# Reshaping a minibinder's interface with CutA

The target was the bacterial divalent-cation tolerance protein CutA.

Target sequence: MSPTASTQEVVTLLTAAPGMEEAKRIARSLVSERLAACANVIPGVLSVYWWEGQVQEEQEAMLVIKTTAAQVNALETRLVELHPYDVPELLSIPVTGGHPPYIAWVSSEVGG

Starting binder: GELPREYRYRTRSERAFRRAYRRLLSSYPGYSWLEDYERERYYDENGNLVTVRYRDIRVTEGGKRYTVKLRLTKTENEEETIYDIEVVSFEEN

Structure prediction before any mutation:
């Protein structure tokens, strides 16, 4: 159950892309379309997971995306359109606090 | 080595699709993205929902620049989902 009375407006989303160039492409699109205030692109991510009875390791890039609760649904829809995978990793993490001018900045940069 | 000028891979496994796509991209060393296309969705003649994503990449080999157009296709109906990866064109610039 989401706490509604104390919900922070800023939300961080995490997704993994097959490589740095895809991650950069996705980040640029989300920011330029004002769906995200910022997207950090982290290269050199090792993804470890089970597949076909064995632990697999793959090199990927991670995106850390900052937006608002009001924009999250539109951002998720757009990200799925942009992402090359059918079922991309996409996790939403509410921000419970932060530096107030930064929080205000995020809210001011998203939306039309 | 020689860059893949032709490629087609088809699978019902989403995980196999991801692995194949990553391997194909890695066979174009030093590539860069050229174009981000809007995804296309339509129903084919058999009633399957088809989702198509195009990706254009730039790669240089032997001092020559190439544009490689990739097509990622998802075809789905009530019984199964099929993923396709294809090099649609390989053009020197």
């Amino acid at each position: 159950m989401s706490p509604t009375a104390s919900t922070q407006e800023v939300v961080t989303l995490l997704t993994a892309a097959p490589g740095m160039e895809e991650a950069k492409r996705i980040a640029r699109s989300l920011v330029s379309e004002r769906l995200a205030a910022c997207a950090n692109v982290i290269p050199g991510v090792l993804s470890v997971y089970w597949w076909e009875g064995q632990v697999q390791e793959e090199q990927e890039a991670m995106l850390v995306i900052k937006t608002t609760a009001a924009q999250v649904n539109a951002l998720e829809t757009r990200l799925v359109e942009l992402h090359p995978y059918d079922v991309p990793e996409l996790l939403s993490i509410p921000v419970t606090g932060g530096h107030p001018p930064y929080i205000a900045w995020v809210s001011s940069e998203v939306g039309g | 080595g020689e860059l893949p000028r032709e490629y087609r891979y088809r699978t019902r496994s989403e995980r196999a699709f991801r692995r194949a796509y990553r391997r194909l991209l890695s066979s174009y060393p030093g590539y860069s993205w050229l174009e981000d296309y809007e995804r296309e969705r339509y129903y084919d003649e058999n009633g399957n929902l088809v989702t198509v994503r195009y990706r254009d990449i730039r790669v240089t080999e032997g001092g020559k620049r190439y544009t490689v157009k990739l097509r990622l296709t998802k075809t789905e109906n009530e019984e199964e989902t099929i993923y396709d990866i294809e090099v649609v064109s390989f053009e020197e610039n």

All structures and binding effects described here are computed predictions that only experiments could confirm.

## The first helix and the strands

The first variant combined two binder replacements, R15M and R39Q. R15, in the first helix, had rested against the target's W51, while R39, in strand 2, had grazed the target's V80 and E81. The pair ranked lower than the starting design, which remained the running best. The model could not place this variant reliably, and neither replacement could be blamed alone.

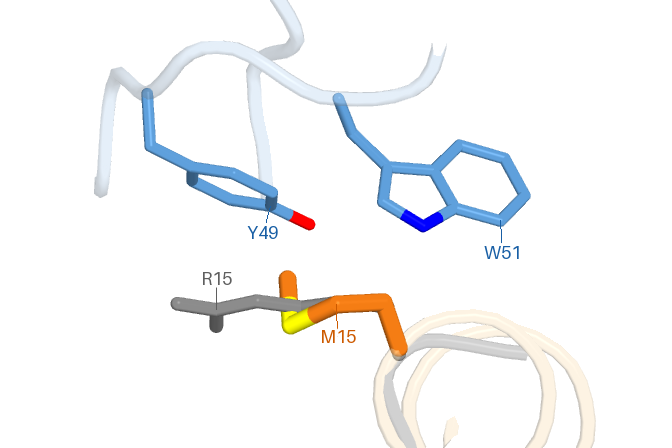
R15M beside target Y49 and W51, with the old side chain gray, the new one orange and target residues blue. These views use one predicted model apiece and draw its polar contacts as dashes; a bond that most other predictions lack is treated as absent in the text.

R53I replaced a strand 3 arginine that hydrogen-bonded to the target backbone at V80 and H83. It was predicted to bind much more weakly. No dependable pose emerged, but isoleucine's side chain cannot donate hydrogen bonds, so those links were probably lost.

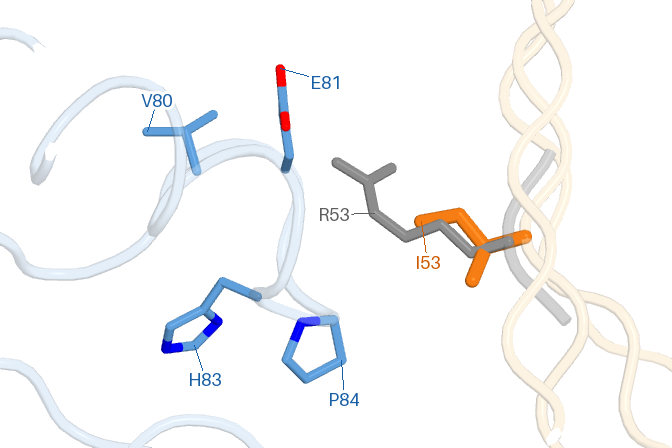
R53I with target V80, E81, H83 and P84.

Back in the helix, R18I changed a residue that lay against the target's Y85 and hydrogen-bonded to the backbone of its V87. This was computed to be strongly unfavorable. The binding geometry was uncertain, though a short hydrocarbon presumably could not supply arginine's reach or polar tip.

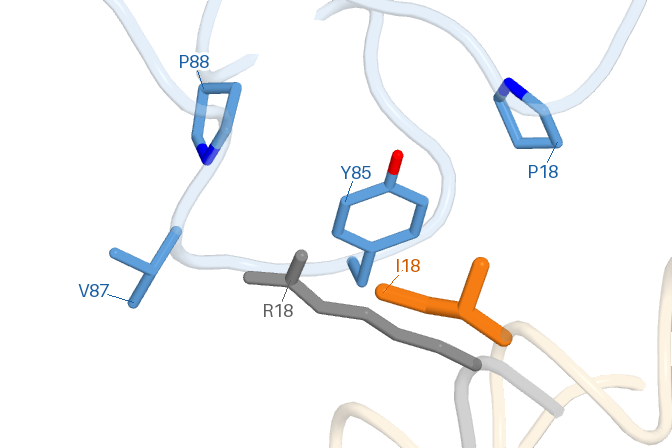
R18I with target P18, Y85, V87 and P88.

E14K reversed the charge of a helix residue that leaned on the target's D86. The variant ranked far lower and had no reliable pose. A lysine near an aspartate might have seemed attractive, and the contacts did not explain the result.

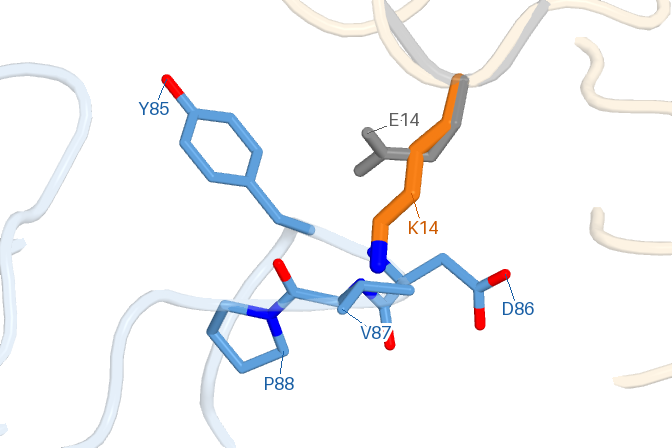
E14K overlaid on the earlier pose, with target Y85, D86, V87 and P88.

The binder's Y21, which nestled against the target's P18 and P84 and hydrogen-bonded to its E22, was changed next by Y21H. Binding was predicted to diminish sharply. The model settled on no clear arrangement; perhaps the smaller ring could not both cover the prolines and reach the glutamate.

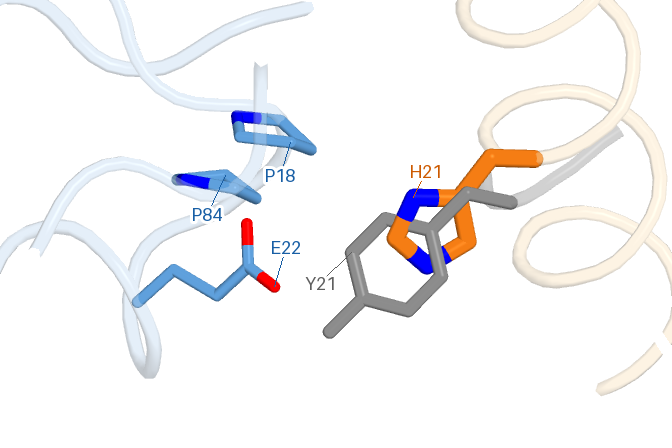
Y21H with target P18, E22 and P84.

R18L put leucine in place of the arginine that met the target's Y85 and V87. It was far less likely to bind, by the model, and could not be positioned with confidence. Leucine branches farther from the backbone and suits helices better than isoleucine, so branching alone seemed an unlikely explanation for the earlier loss.

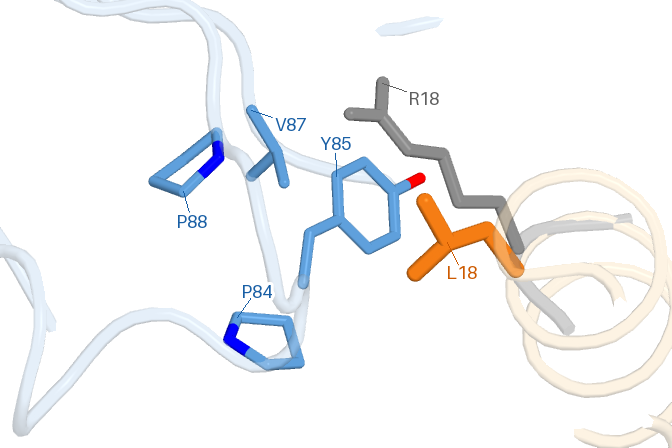
R18L overlaid on the earlier pose, with target P84, Y85, V87 and P88.

R18Q offered the same target residues a neutral, polar side chain. This too ranked far lower, with its pose unresolved. Glutamine can donate hydrogen bonds, which suggested that arginine's length or charge also mattered.

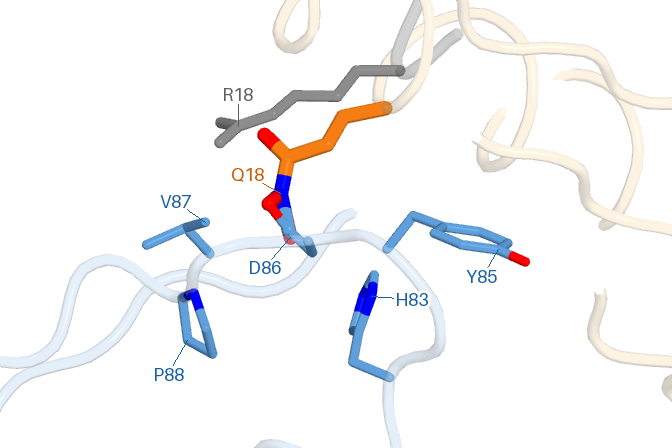
R18Q with target H83, Y85, D86, V87 and P88.

Another variant joined R18Q with R53Q, changing the arginines that gripped the target backbone at V87 and at V80 and H83, respectively. Much weaker binding was predicted, and no trustworthy complex appeared. Because R18Q was already damaging alone, the pair revealed little about R53Q.

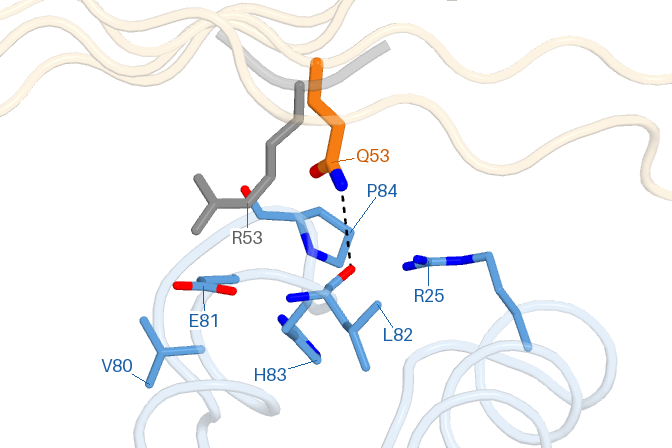
R53Q with target R25, V80, E81, L82, H83 and P84.

R18V placed a small, branched side chain where arginine had reached the target's Y85 and V87. The replacement was computed to be highly unfavorable, again without a clear pose. Like the other substitutes, valine lacked the long, positively charged arm that this site appeared to need. The starting design was still the running best.

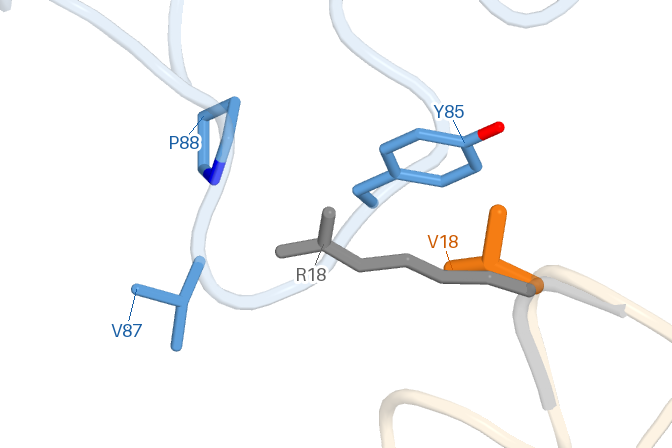
R18V overlaid on the earlier pose, with target Y85, V87 and P88.

## The loop and sheet facing the target's helices

W33F and R39Y came together. In a binder loop, W33 had pressed on the target's E21 and E22 and hydrogen-bonded to the E21 backbone, while R39 had only brushed the target's V80 and E81. The variant was predicted to bind more tightly and became the running best.

F33 gave up the hydrogen bond but lay along the target's E21, E22 and R25, and Y39 settled against its E81. Nearby, the binder's Y37 gained contact with target L82, and the binder's D36 traded its salt bridge with target R25 for a backbone hydrogen bond. Aromatic rings can cover the carbon stems of charged side chains, which may explain the gain, although neither replacement was tested alone.

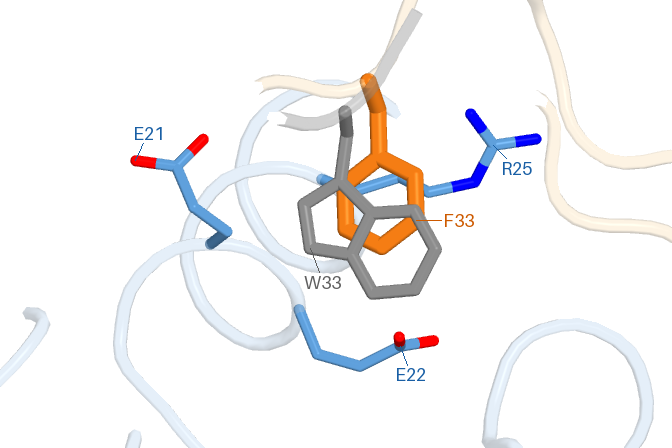
W33F with target E21, E22 and R25.

On that background, E35R was paired with R55V. The backbone of loop residue E35 had hydrogen-bonded to the target's R25. R55, in strand 3, had formed a salt bridge with target E22 and a hydrogen bond to the target's L82 backbone, while sitting near the like-charged R25. The combination ranked lower and was dropped.

R35 only skimmed the target's R25, V55 made no lasting contact, and the binder's D36 gained a hydrogen bond to target S29 but approached the like-charged E33. Valine may have been too short or the loop may have been disturbed, and these effects could not be separated.

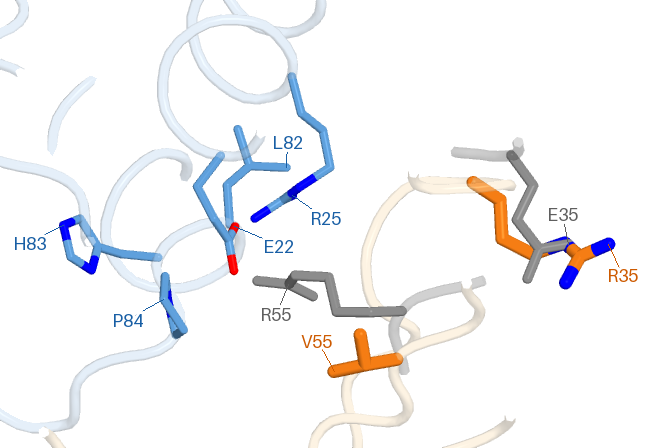
R55V and E35R with target E22, R25, L82, H83 and P84.

L72F enlarged a strand 4 residue that rested on the target's P84. Predicted binding was essentially unchanged, so leucine stayed. F72 had no persistent target contact, and elsewhere the binder's Y31 gained a hydrogen bond to target E22 as its R19 lost links to target Q56 and E58. These shifts may have balanced out.

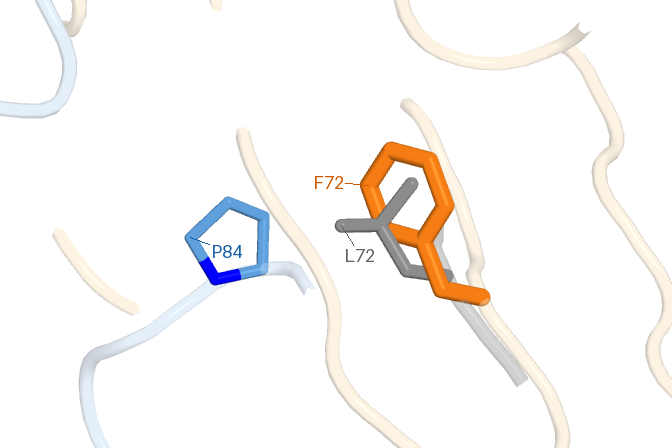
L72F with target P84.

## The helix near the target's E58

R22Y replaced a helix arginine that touched the target's P18, formed a salt bridge with its E58 and hydrogen-bonded to its Y85. By the model, this variant was much less likely to bind. Its pose was uncertain, but a rigid, neutral ring could not preserve the salt bridge and probably disrupted the surrounding network.

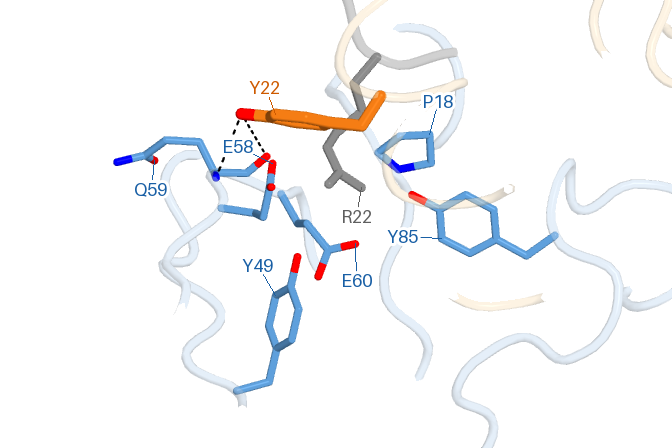
R22Y with target P18, Y49, E58, Q59, E60 and Y85.

R19W was tried with E35D. The binder's R19 had lain against target W51, with a hydrogen bond to Q56 and a salt bridge to E58, while the binder's E35 backbone had bonded to target R25. The pair was predicted to diminish binding greatly and was discarded. With no reliable structure, a bulky tryptophan displacing polar contacts was only one possible cause, since E35D might also have contributed.

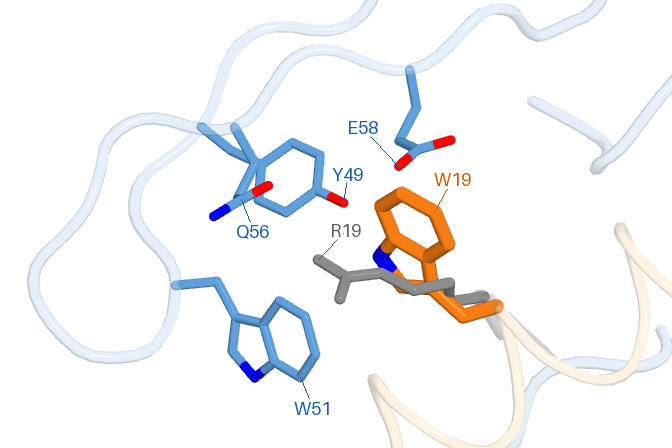
R19W with target Y49, W51, Q56 and E58.

## The strands near the target's R25 and L82

Y37F removed the hydroxyl from a strand 2 tyrosine that contacted the target's R25, E81 and L82 and hydrogen-bonded to the E81 backbone. It was predicted to boost binding greatly and became the running best.

F37 sat against the target's E22, R25 and L82. The binder's D36 regained its salt bridge with target R25, and its R53 gained contact with target P84. A partly buried hydroxyl must shed water and align with a partner, so removing it may have freed the ring to fit better.

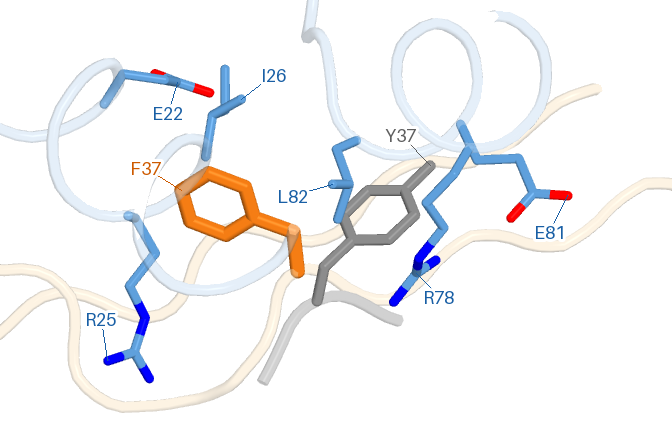
Y37F with target E22, R25, I26, R78, E81 and L82.

R55L then changed the arginine that touched the target's P84, paired with its E22 and hydrogen-bonded to its L82 backbone. The replacement was computed to be favorable and was carried forward.

L55 lay against target R25. Farther away, the binder's R15 gained a salt bridge with target E52, though its R19 lost contact with target W51. Leucine plausibly offered R25 a nonpolar surface without a competing positive charge. It reaches farther than valine, but the earlier R55V variant also differed at binder positions 35 and 37, which limited the comparison.

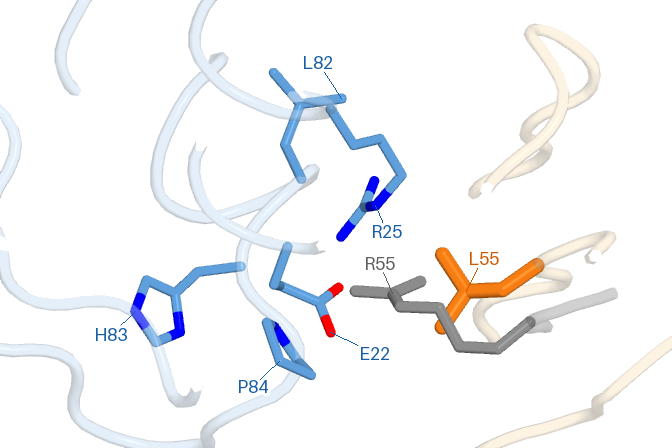
R55L with target E22, R25, L82, H83 and P84.

## Around the target's E21 and P84

S32R lengthened a loop residue that made only glancing contact with the target's E21. It ranked about level with the running best and was not kept. R32 likewise scarcely reached E21, suggesting that opposite charges achieved little without a suitable geometry.

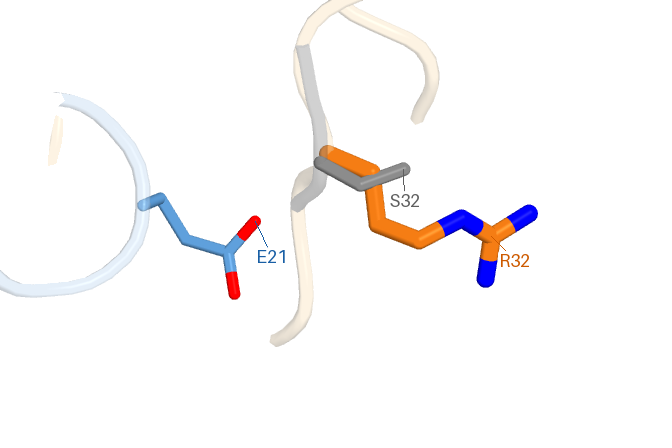
S32R with target E21.

F17Y added a hydroxyl to a helix residue that lightly touched the target's P84 and Y85. The computed effect was neutral, and phenylalanine remained. Y17 hydrogen-bonded to the P84 backbone and leaned on Y85, but the binder's E14 lost its hydrogen bonds to the target backbone at D86 and V87, possibly cancelling the benefit.

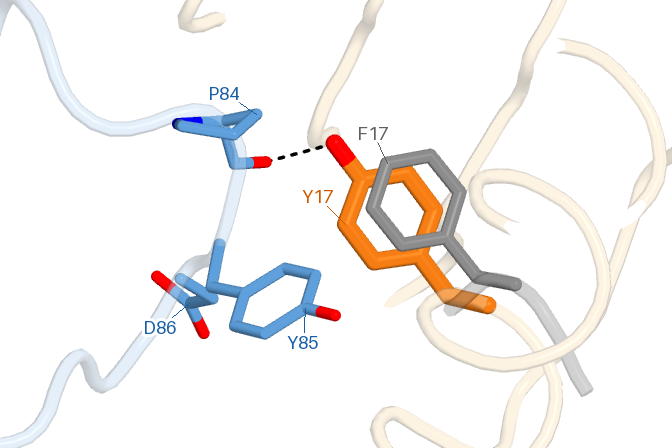
F17Y with target P84, Y85 and D86.

## The whole interface

The overall best design carried W33F, Y37F, R39Y and R55L. It was predicted to bind far more tightly than the start, with a confidently modelled interface.

Final binder: GELPREYRYRTRSERAFRRAYRRLLSSYPGYSFLEDFEYERYYDENGNLVTVRYLDIRVTEGGKRYTVKLRLTKTENEEETIYDIEVVSFEEN

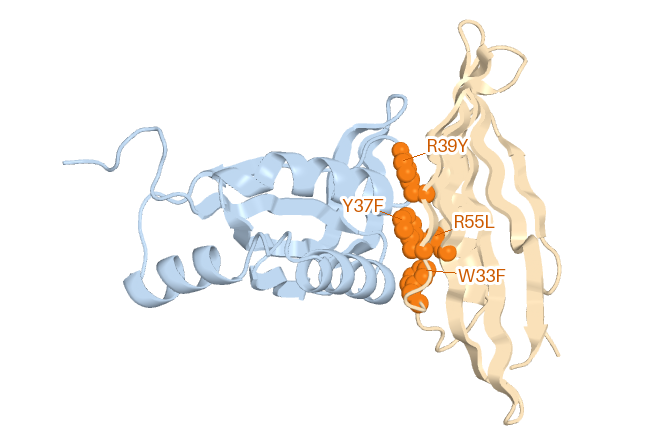
The final complex, with the target pale blue, the binder pale orange and the side chains changed from the start as orange spheres.

Against CutA, the predictions favored keeping long, charged arginines at binder positions 18, 22 and 53. R18 and R53 reached the target backbone around V87 and V80 to H83, while R22 paired with target E58. They also favored retaining the binder's Y21 against target E22 and P84, and its E14 beside target D86.

Across the target's E21, E22, R25, E81 and L82, the predictions preferred uncharged packing surfaces despite the many charges there: phenylalanine at binder position 37, leucine at 55, and F33 with Y39 as a pair. The changes to avoid were shortening or neutralizing the anchoring arginines, putting histidine at binder position 21 and reversing the charge at 14. Extra bulk, charge or a hydroxyl at binder positions 72, 32 and 17, respectively, brought no predicted benefit.